# Mutating a helical minibinder against a killer cell lectin-like receptor

The surface covered by this 76-residue minibinder ran along a helix near the start of the target chain, where leucines sat among charged side chains, and onto neighbouring loops bearing prolines and other nonpolar residues. It belonged to killer cell lectin-like receptor subfamily B member 1B allele A, from Palaeognathae.

Target sequence, possibly a single domain: MGNGCGTAVPVDSEAAVRRRLRAALCPPPQGQDPAEGDGCRLCPPGWPRRGRKCYWVADGFRSWNGSREDCAGRGTELLTPGDCAELKFIEEIAKNPSKYFWIGLSFASAGTGWTRLSRSCPERSGLPPGSPRAGKGCGALKGGRILAESCGSALPWICQKAAVDL

Starting binder: MSDEELRKEFISQVIILLKIAAEWNLEDGAKFFKYYLKKLEKFFEGLGISEEMRKWIERKVERINKIVDELEEENR

Predicted structure:
């Protein structure tokens, strides 16, 4: 017959304390993410996480280069989407389908990351950014779709960084 | 666990949190550290610890948070 009423559970072993601590600090696995079986991946508070990435969505307005510099100053980089699921996730966390966000695509980088994403997510991948003299040399997102914009345009932006294992 | 063992475990966990926070820049690392330090405090309080241990942890958390806040101000 249990007599736990009115008393705290005693701390019996170092292993039991550490197991409870891990459970208290790490978010529980949410449903259908089997890759999270033994991992605890953390982001700064308020930063959305998907797998091994943390995201930060800026509210300000800067040129593409200004946005890249802001991310770098935070120890991050502009978002480099890797697949369709990530683009869909970004659409969800950005919330407003009318807003544009700078991402880590430019005329200088258009061939590398774009090729991979175009193969995996053609319906969300627009044409690569053109040259700056053509007016649209930098990549942005709107409504979870990639498109080209003038690099001098003042837009919000999204930074990414690696999540940290606990 | 004795109070002495609990103090050592608390400090050990604080050090782990600091090592994790150091993976990021100061601003984000400090936000992470203060957030999880609070969760750590609440976890230990939930272990049914003595009032003296609870006060010890509370004072350590306050001192640590003050140091973090001062470090952030120096780097603005």
């Amino acid at each position: 017959m249990g007599n736990g009423c009115g008393t705290a559970v005693p701390v019996d072993s170092e292993a039991a304390v550490r197991r409870r601590l891990r459970a208290a600090l790490c978010p529980p696995p949410q449903g259908q993410d089997p890759a999270e079986g033994d991992g605890c991946r953390l982001c700064p508070p308020g930063w959305p996480r998907r797998g091994r990435k943390c995201y930060w969505v800026a509210d300000g307005f800067r040129s593409w280069n200004g946005s890249r510099e802001d991310c770098a100053g935070r120890g991050t980089e502009l978002l480099t989407p890797g697949d369709c699921a990530e683009l869909k996730f970004i659409e969800e966390i950005a919330k407003n389908p009318s807003k544009y966000f700078w991402i880590g695509l430019s005329f200088a980088s258009a061939g590398t990351g774009w090729t991979r994403l175009s193969r995996s997510c053609p319906e969300r991948s627009g044409l690569p950014p053109g040259s700056p003299r053509a007016g649209k040399g930098c990549g942005a997102l709107k409504g979870g779709r990639i498109l080209a914009e003038s690099c001098g345009s003042a837009l919000p932006w999204i930074c990414q960084k690696a999540a940290v294992d606990l | 666990m004795s109070d002495e063992e609990l103090r050592k475990e608390f400090i050990s966990q604080v050090i782990i949190l600091l090592k994790i926070a150091a993976e990021w820049n100061l601003e984000d690392g400090a936000k992470f550290f203060k957030y999880y330090l609070k969760k750590l405090e609440k976890f230990f309080e939930g272990l049914g610890i003595s009032e003296e241990m609870r006060k010890w942890i509370e004072r350590k958390v306050e001192r640590i948070n003050k140091i973090v806040d001062e470090l952030e101000e120096e780097n603005r």

The binder met this surface mainly through its first two helices. Each variant was made from the current lead, the best design at that point, beginning with the starting binder. All structures and outcomes came from computation, and none was measured experimentally.

## Phenylalanine 32 to lysine

According to the prediction, phenylalanine 32 to lysine made the binder worse at holding the target. Phe32, on the binder's second helix, had rested against the target's Leu42 and Pro45. The variant could not be placed reliably, but a charged amine was probably a poor substitute for a ring on that nonpolar patch.

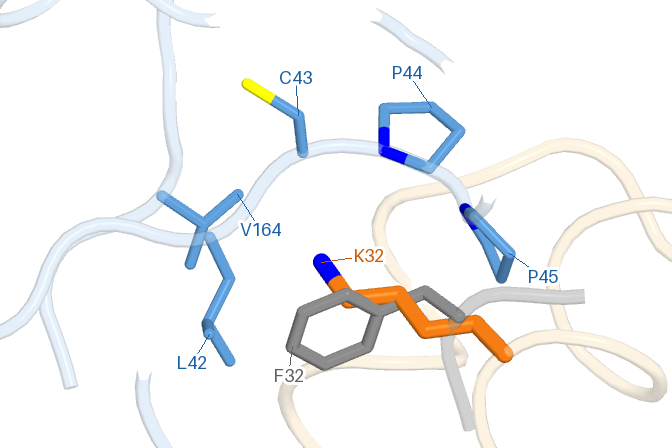
Phenylalanine 32 to lysine, with the old side chain gray, the new one orange, and target residues including Leu42 and Pro45 blue. The close-ups each come from a single predicted structure, whose polar contacts are dashed; a bond that most other predictions lack is treated as absent in the text.

## Aspartate 28 to alanine

With aspartate 28 to alanine, the binder was predicted to bind more tightly, and this variant became the current lead. Asp28, early in the second helix, had touched the target's Pro44 and Trp47, whereas alanine kept only Pro44. Since the design improved despite losing contact, the benefit may have come from removing a carboxylate from nonpolar surroundings.

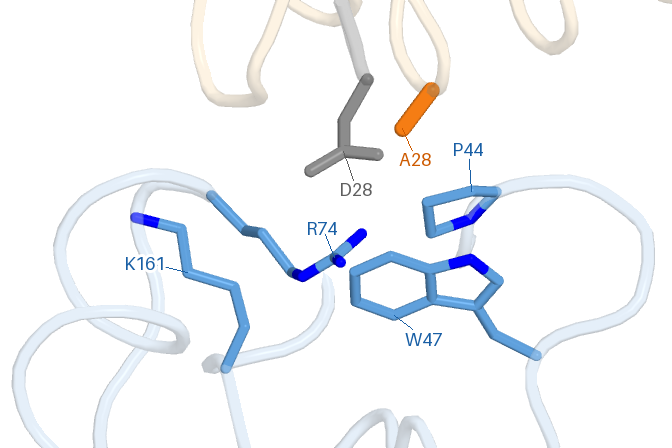
Aspartate 28 to alanine, with the target's Pro44, Trp47, Arg74 and Lys161.

## Tyrosine 36 to histidine

The computed affinity of the tyrosine 36 to histidine variant sank far below the current lead's. From the second helix, Tyr36 had bridged the target's helical Leu25 and loop residue Leu42. No dependable arrangement emerged for the variant, though a smaller, more polar ring would plausibly cover those leucines less well.

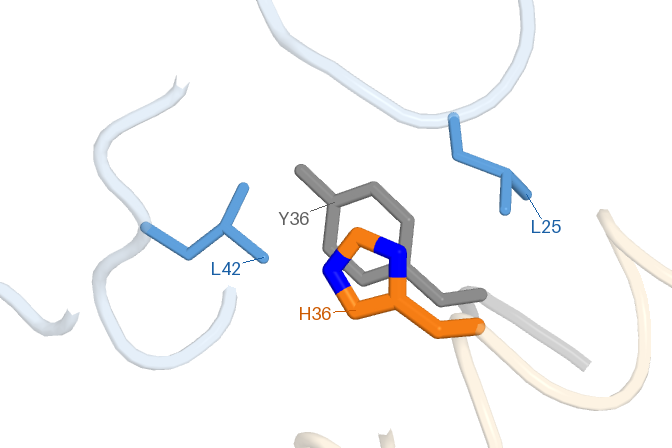
Tyrosine 36 to histidine, beside the target's Leu25 and Leu42.

## Leucine 40 to phenylalanine

In the prediction, leucine 40 to phenylalanine weakened the binder's hold. Leu40, a turn further along the second helix, had lain against the target's Leu21. The new ring's position was uncertain, but because both residues are hydrophobic, size or shape was the likelier problem.

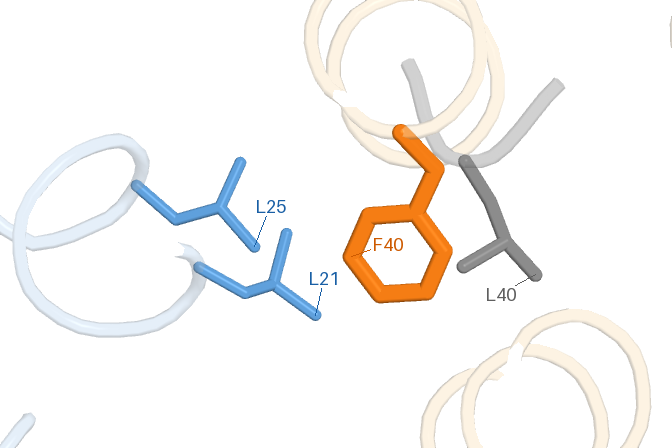
Leucine 40 to phenylalanine, near the target's Leu21 and Leu25.

## Glycine 46 to tryptophan

With glycine 46 to tryptophan, modelled binding was far looser. Gly46, late in the second helix, had only grazed the target's Arg20. There may have been no room for an indole, although the modelled complex was too uncertain to establish a clash.

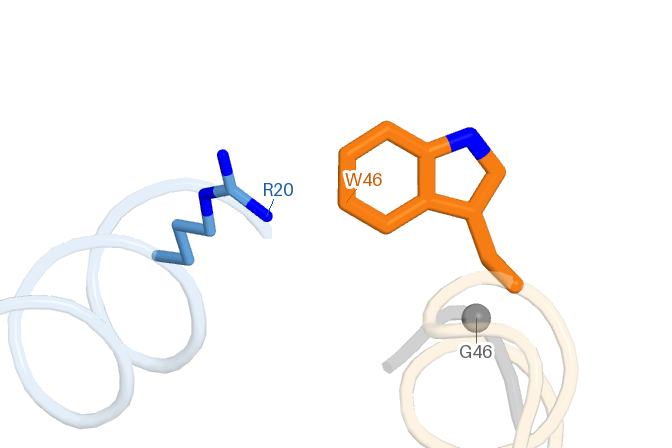
Glycine 46 to tryptophan, with the target's Arg20.

## Lysine 39 to glutamine and glycine 46 to alanine

The expected affinity of the variant combining lysine 39 to glutamine with glycine 46 to alanine fell below the current lead's. On the second helix, Lys39 had leaned on the target's Leu25, presumably through its hydrocarbon stem, while Gly46 lay just within reach of the target's Arg20. Neither replacement could be located with confidence. A shorter stem, an added methyl group or both might have been responsible.

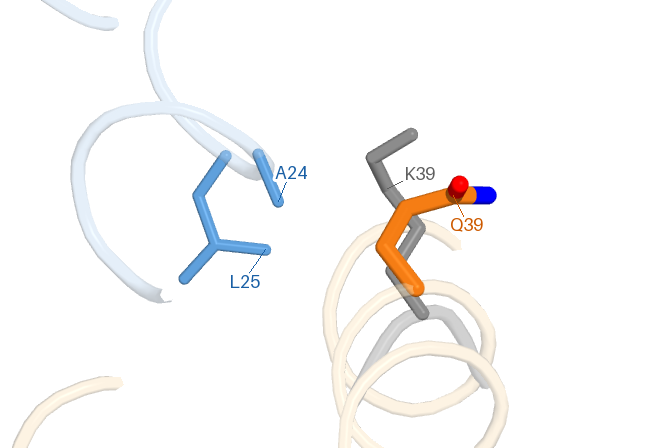
Lysine 39 to glutamine, with the target's Ala24 and Leu25.

## Tryptophan 24 to tyrosine and phenylalanine 43 to leucine

According to the prediction, tryptophan 24 to tyrosine together with phenylalanine 43 to leucine left the binder worse at holding the target. Trp24, ending the first helix, had nestled among the target's Cys43, Pro44, Lys161 and Val164. Phe43, on the second, had covered Val17, Arg20, Leu21 and Ala24 of the target helix. Both mutations shrank well-engaged side chains, but no trustworthy structure resulted, and this variant alone could not separate their effects.

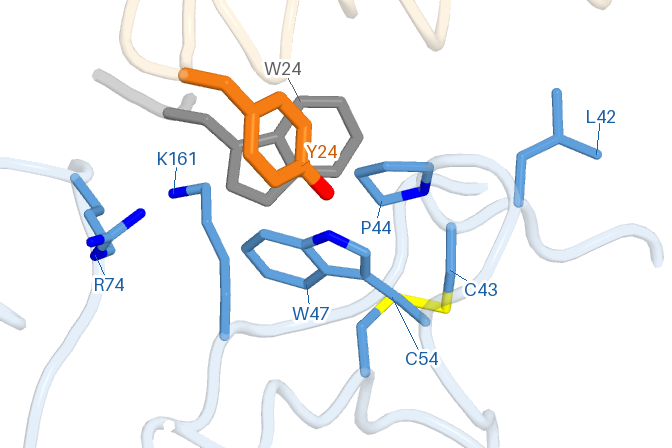
Tryptophan 24 to tyrosine, among target residues including Cys43, Pro44 and Lys161.

## Phenylalanine 43 to leucine

With phenylalanine 43 to leucine alone, the binder was predicted to bind far more loosely than the current lead. Its placement was unresolved, but branched leucine perhaps could not lie along the target helix as the flat ring had. The preceding double mutation had cost less, hinting that tyrosine at binder position 24 had softened the loss.

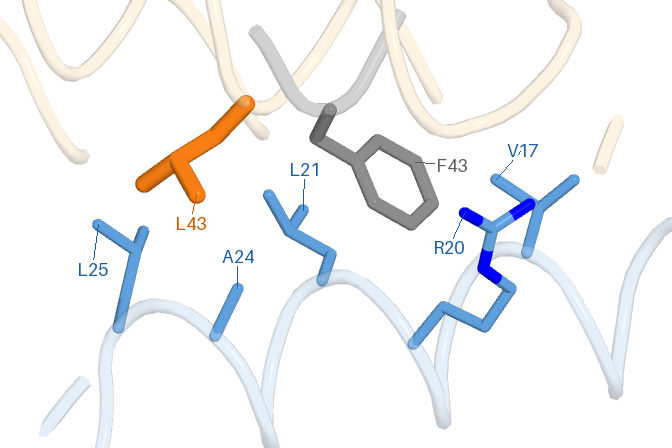
Phenylalanine 43 to leucine, with the target's Val17, Arg20, Leu21, Ala24 and Leu25.

## Glutamate 23 to glutamine

The computed affinity of the glutamate 23 to glutamine variant stayed about level with that of the current lead, which was retained. Glu23, on the first helix, had formed a salt bridge with the target's Lys161 and touched its Val164. Glutamine kept only the valine contact, suggesting that the charge pair contributed little.

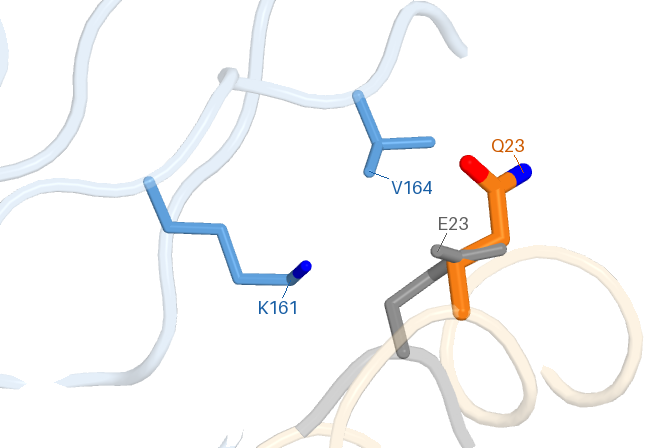
Glutamate 23 to glutamine, beside the target's Lys161 and Val164.

## Isoleucine 20 to proline and tyrosine 35 to arginine

Isoleucine 20 to proline with tyrosine 35 to arginine made the predicted hold much worse. Ile20, on the first helix, had met the target's Val164 and Leu166, and Tyr35, on the second, had rested on the target's Pro45. The variant had no well-defined binding position. Proline tends to break helices and arginine put a charge in place of a ring, so either could have done the damage.

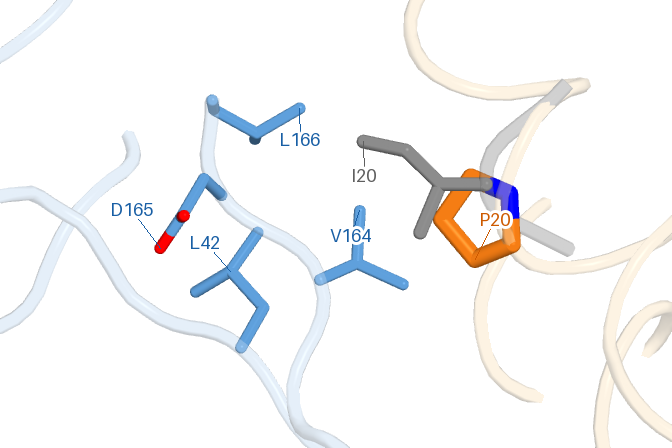
Isoleucine 20 to proline, near target residues including Val164 and Leu166.

## Tryptophan 24 to phenylalanine and asparagine 25 to glycine

With tryptophan 24 to phenylalanine and asparagine 25 to glycine, modelled binding was far tighter, and both mutations entered the current lead. Phe24 kept the indole's contacts with the target's Cys43, Pro44, Lys161 and Val164. In the adjoining binder loop, Asn25 had touched the target's Arg74, whereas glycine had no consistent partner.

Elsewhere, the binder's Glu27 gained a salt bridge to that arginine, its Glu23 a backbone hydrogen bond to the target's Lys161, and its Phe32 a contact with the target's Cys43. A smaller ring and a more pliable turn may have let this end settle closer, though neither mutation was tested alone.

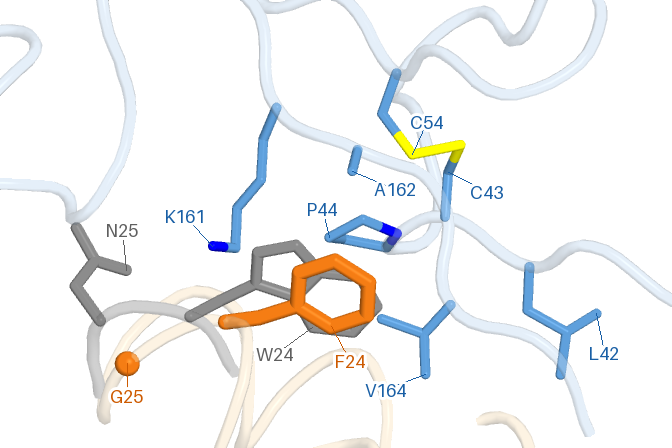
Tryptophan 24 to phenylalanine and asparagine 25 to glycine, with target residues including Cys43, Pro44, Lys161 and Val164.

## Glutamate 9 to lysine and phenylalanine 24 to leucine

The expected affinity of the variant carrying glutamate 9 to lysine and phenylalanine 24 to leucine dropped far below the current lead's. Glu9, on the first helix, had paired with the target's Arg18, despite the like charge of the target's Glu14 nearby. Lysine might have repelled that arginine, and leucine might have underfilled the site between the target's Pro44 and Val164. The modelled complex was unreliable, and the blame could not be divided.

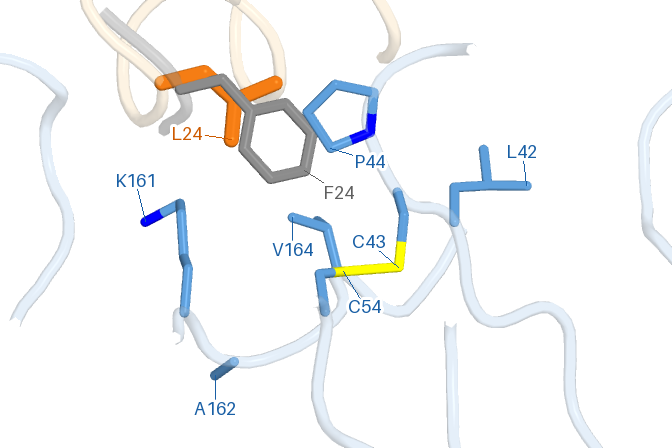
Phenylalanine 24 to leucine, among target residues including Pro44, Lys161 and Val164.

## Phenylalanine 43 to histidine

According to the prediction, phenylalanine 43 to histidine made the binder better at holding the target, and it was carried forward. Of the phenylalanine's target partners, Val17, Arg20, Leu21 and Ala24, histidine kept only Ala24, and the binder shifted. Its Met1 left the target's Val17. Its Glu9 moved from the target's Glu14 and Arg18 into a salt bridge with Arg20, though close to the target's acidic Asp12. The new seating may have mattered, but the contacts did not clearly explain the gain.

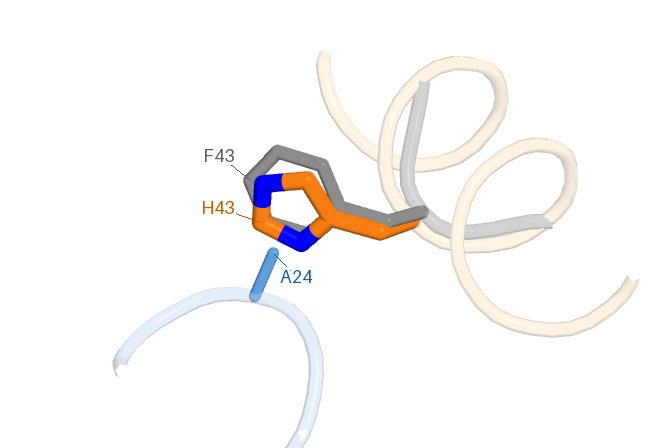
Phenylalanine 43 to histidine beside the target's Ala24, with the previous binder superimposed on the new pose.

## Glutamine 13 to alanine and histidine 43 to phenylalanine

With glutamine 13 to alanine and histidine 43 to phenylalanine, predicted binding was looser. Gln13, on the first helix, had touched the target's Val17 and Leu21, and alanine reached only Leu21. The restored phenylalanine met the target's Arg20 and Ala23 as well as Ala24. Meanwhile, the binder's Glu9 stopped resting against that arginine, and its Lys19 lost a salt bridge to the target's Glu14. Either mutation could have caused the decline.

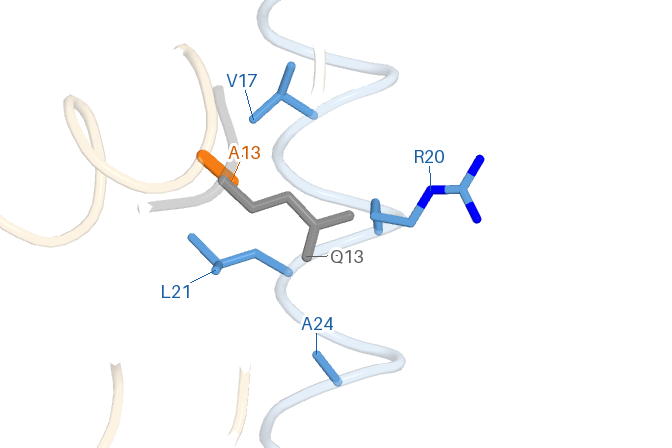
Glutamine 13 to alanine, with the target's Val17, Arg20, Leu21 and Ala24.

## Glutamate 9 to aspartate

The computed affinity of the glutamate 9 to aspartate variant remained roughly level with the current lead's, and the mutation was not kept. The shorter acid preserved the salt bridge to the target's Arg20 and no longer sat close to its Asp12. The binder's Gln13 gained contact with that arginine, while its Lys19 lost the pairing with the target's Glu14, so the changes may have cancelled out.

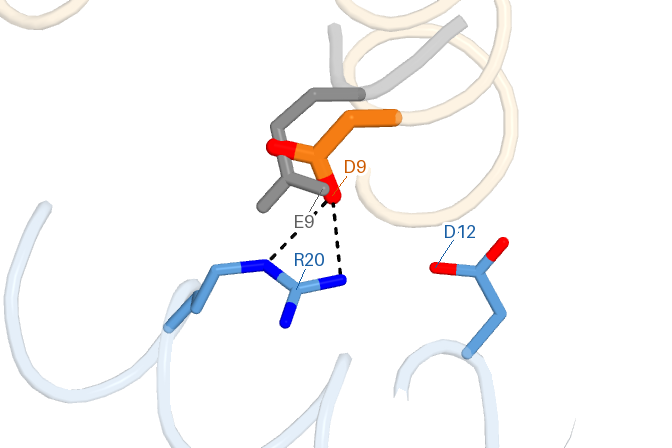
Glutamate 9 to aspartate, with the target's Asp12 and Arg20.

## The best design and what the target favored

The best design combined aspartate 28 to alanine, tryptophan 24 to phenylalanine, asparagine 25 to glycine and phenylalanine 43 to histidine. It was predicted to bind far better than the starting binder, through a confidently modelled interface.

Final binder: MSDEELRKEFISQVIILLKIAAEFGLEAGAKFFKYYLKKLEKHFEGLGISEEMRKWIERKVERINKIVDELEEENR

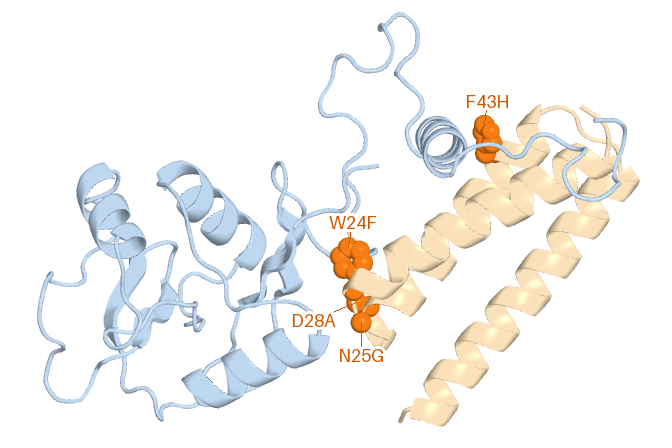
The final complex, with the target pale blue, the binder pale orange and side chains that differ from the start as orange spheres.

The predictions favored a hydrophobic core, with aromatic rings at binder positions 32 and 36 over the target's Leu25 and its loop from Leu42 to Pro44, and leucine at position 40 against the target's Leu21. In the final model, the binder's Tyr36 also hydrogen-bonded to the target's Cys43 backbone, its Ile16 lay along the target helix, and its Ile20 and Tyr35 covered the target's Val164 and Pro45, respectively.

Around the binder's turn, the predictions preferred phenylalanine at 24 together with glycine at 25, and a small, uncharged residue at 28. Position 43 did best with a flat ring, particularly histidine. Either acid at position 9 could pair with the target's Arg20, while the charge at position 23 appeared dispensable when tested. The substitutions to avoid were lysine at 32, histidine at 36, phenylalanine at 40, leucine at 43 and tryptophan at 46. Proline at 20, arginine at 35, lysine at 9 and leucine at 24 were also suspect, although they were tried only in pairs.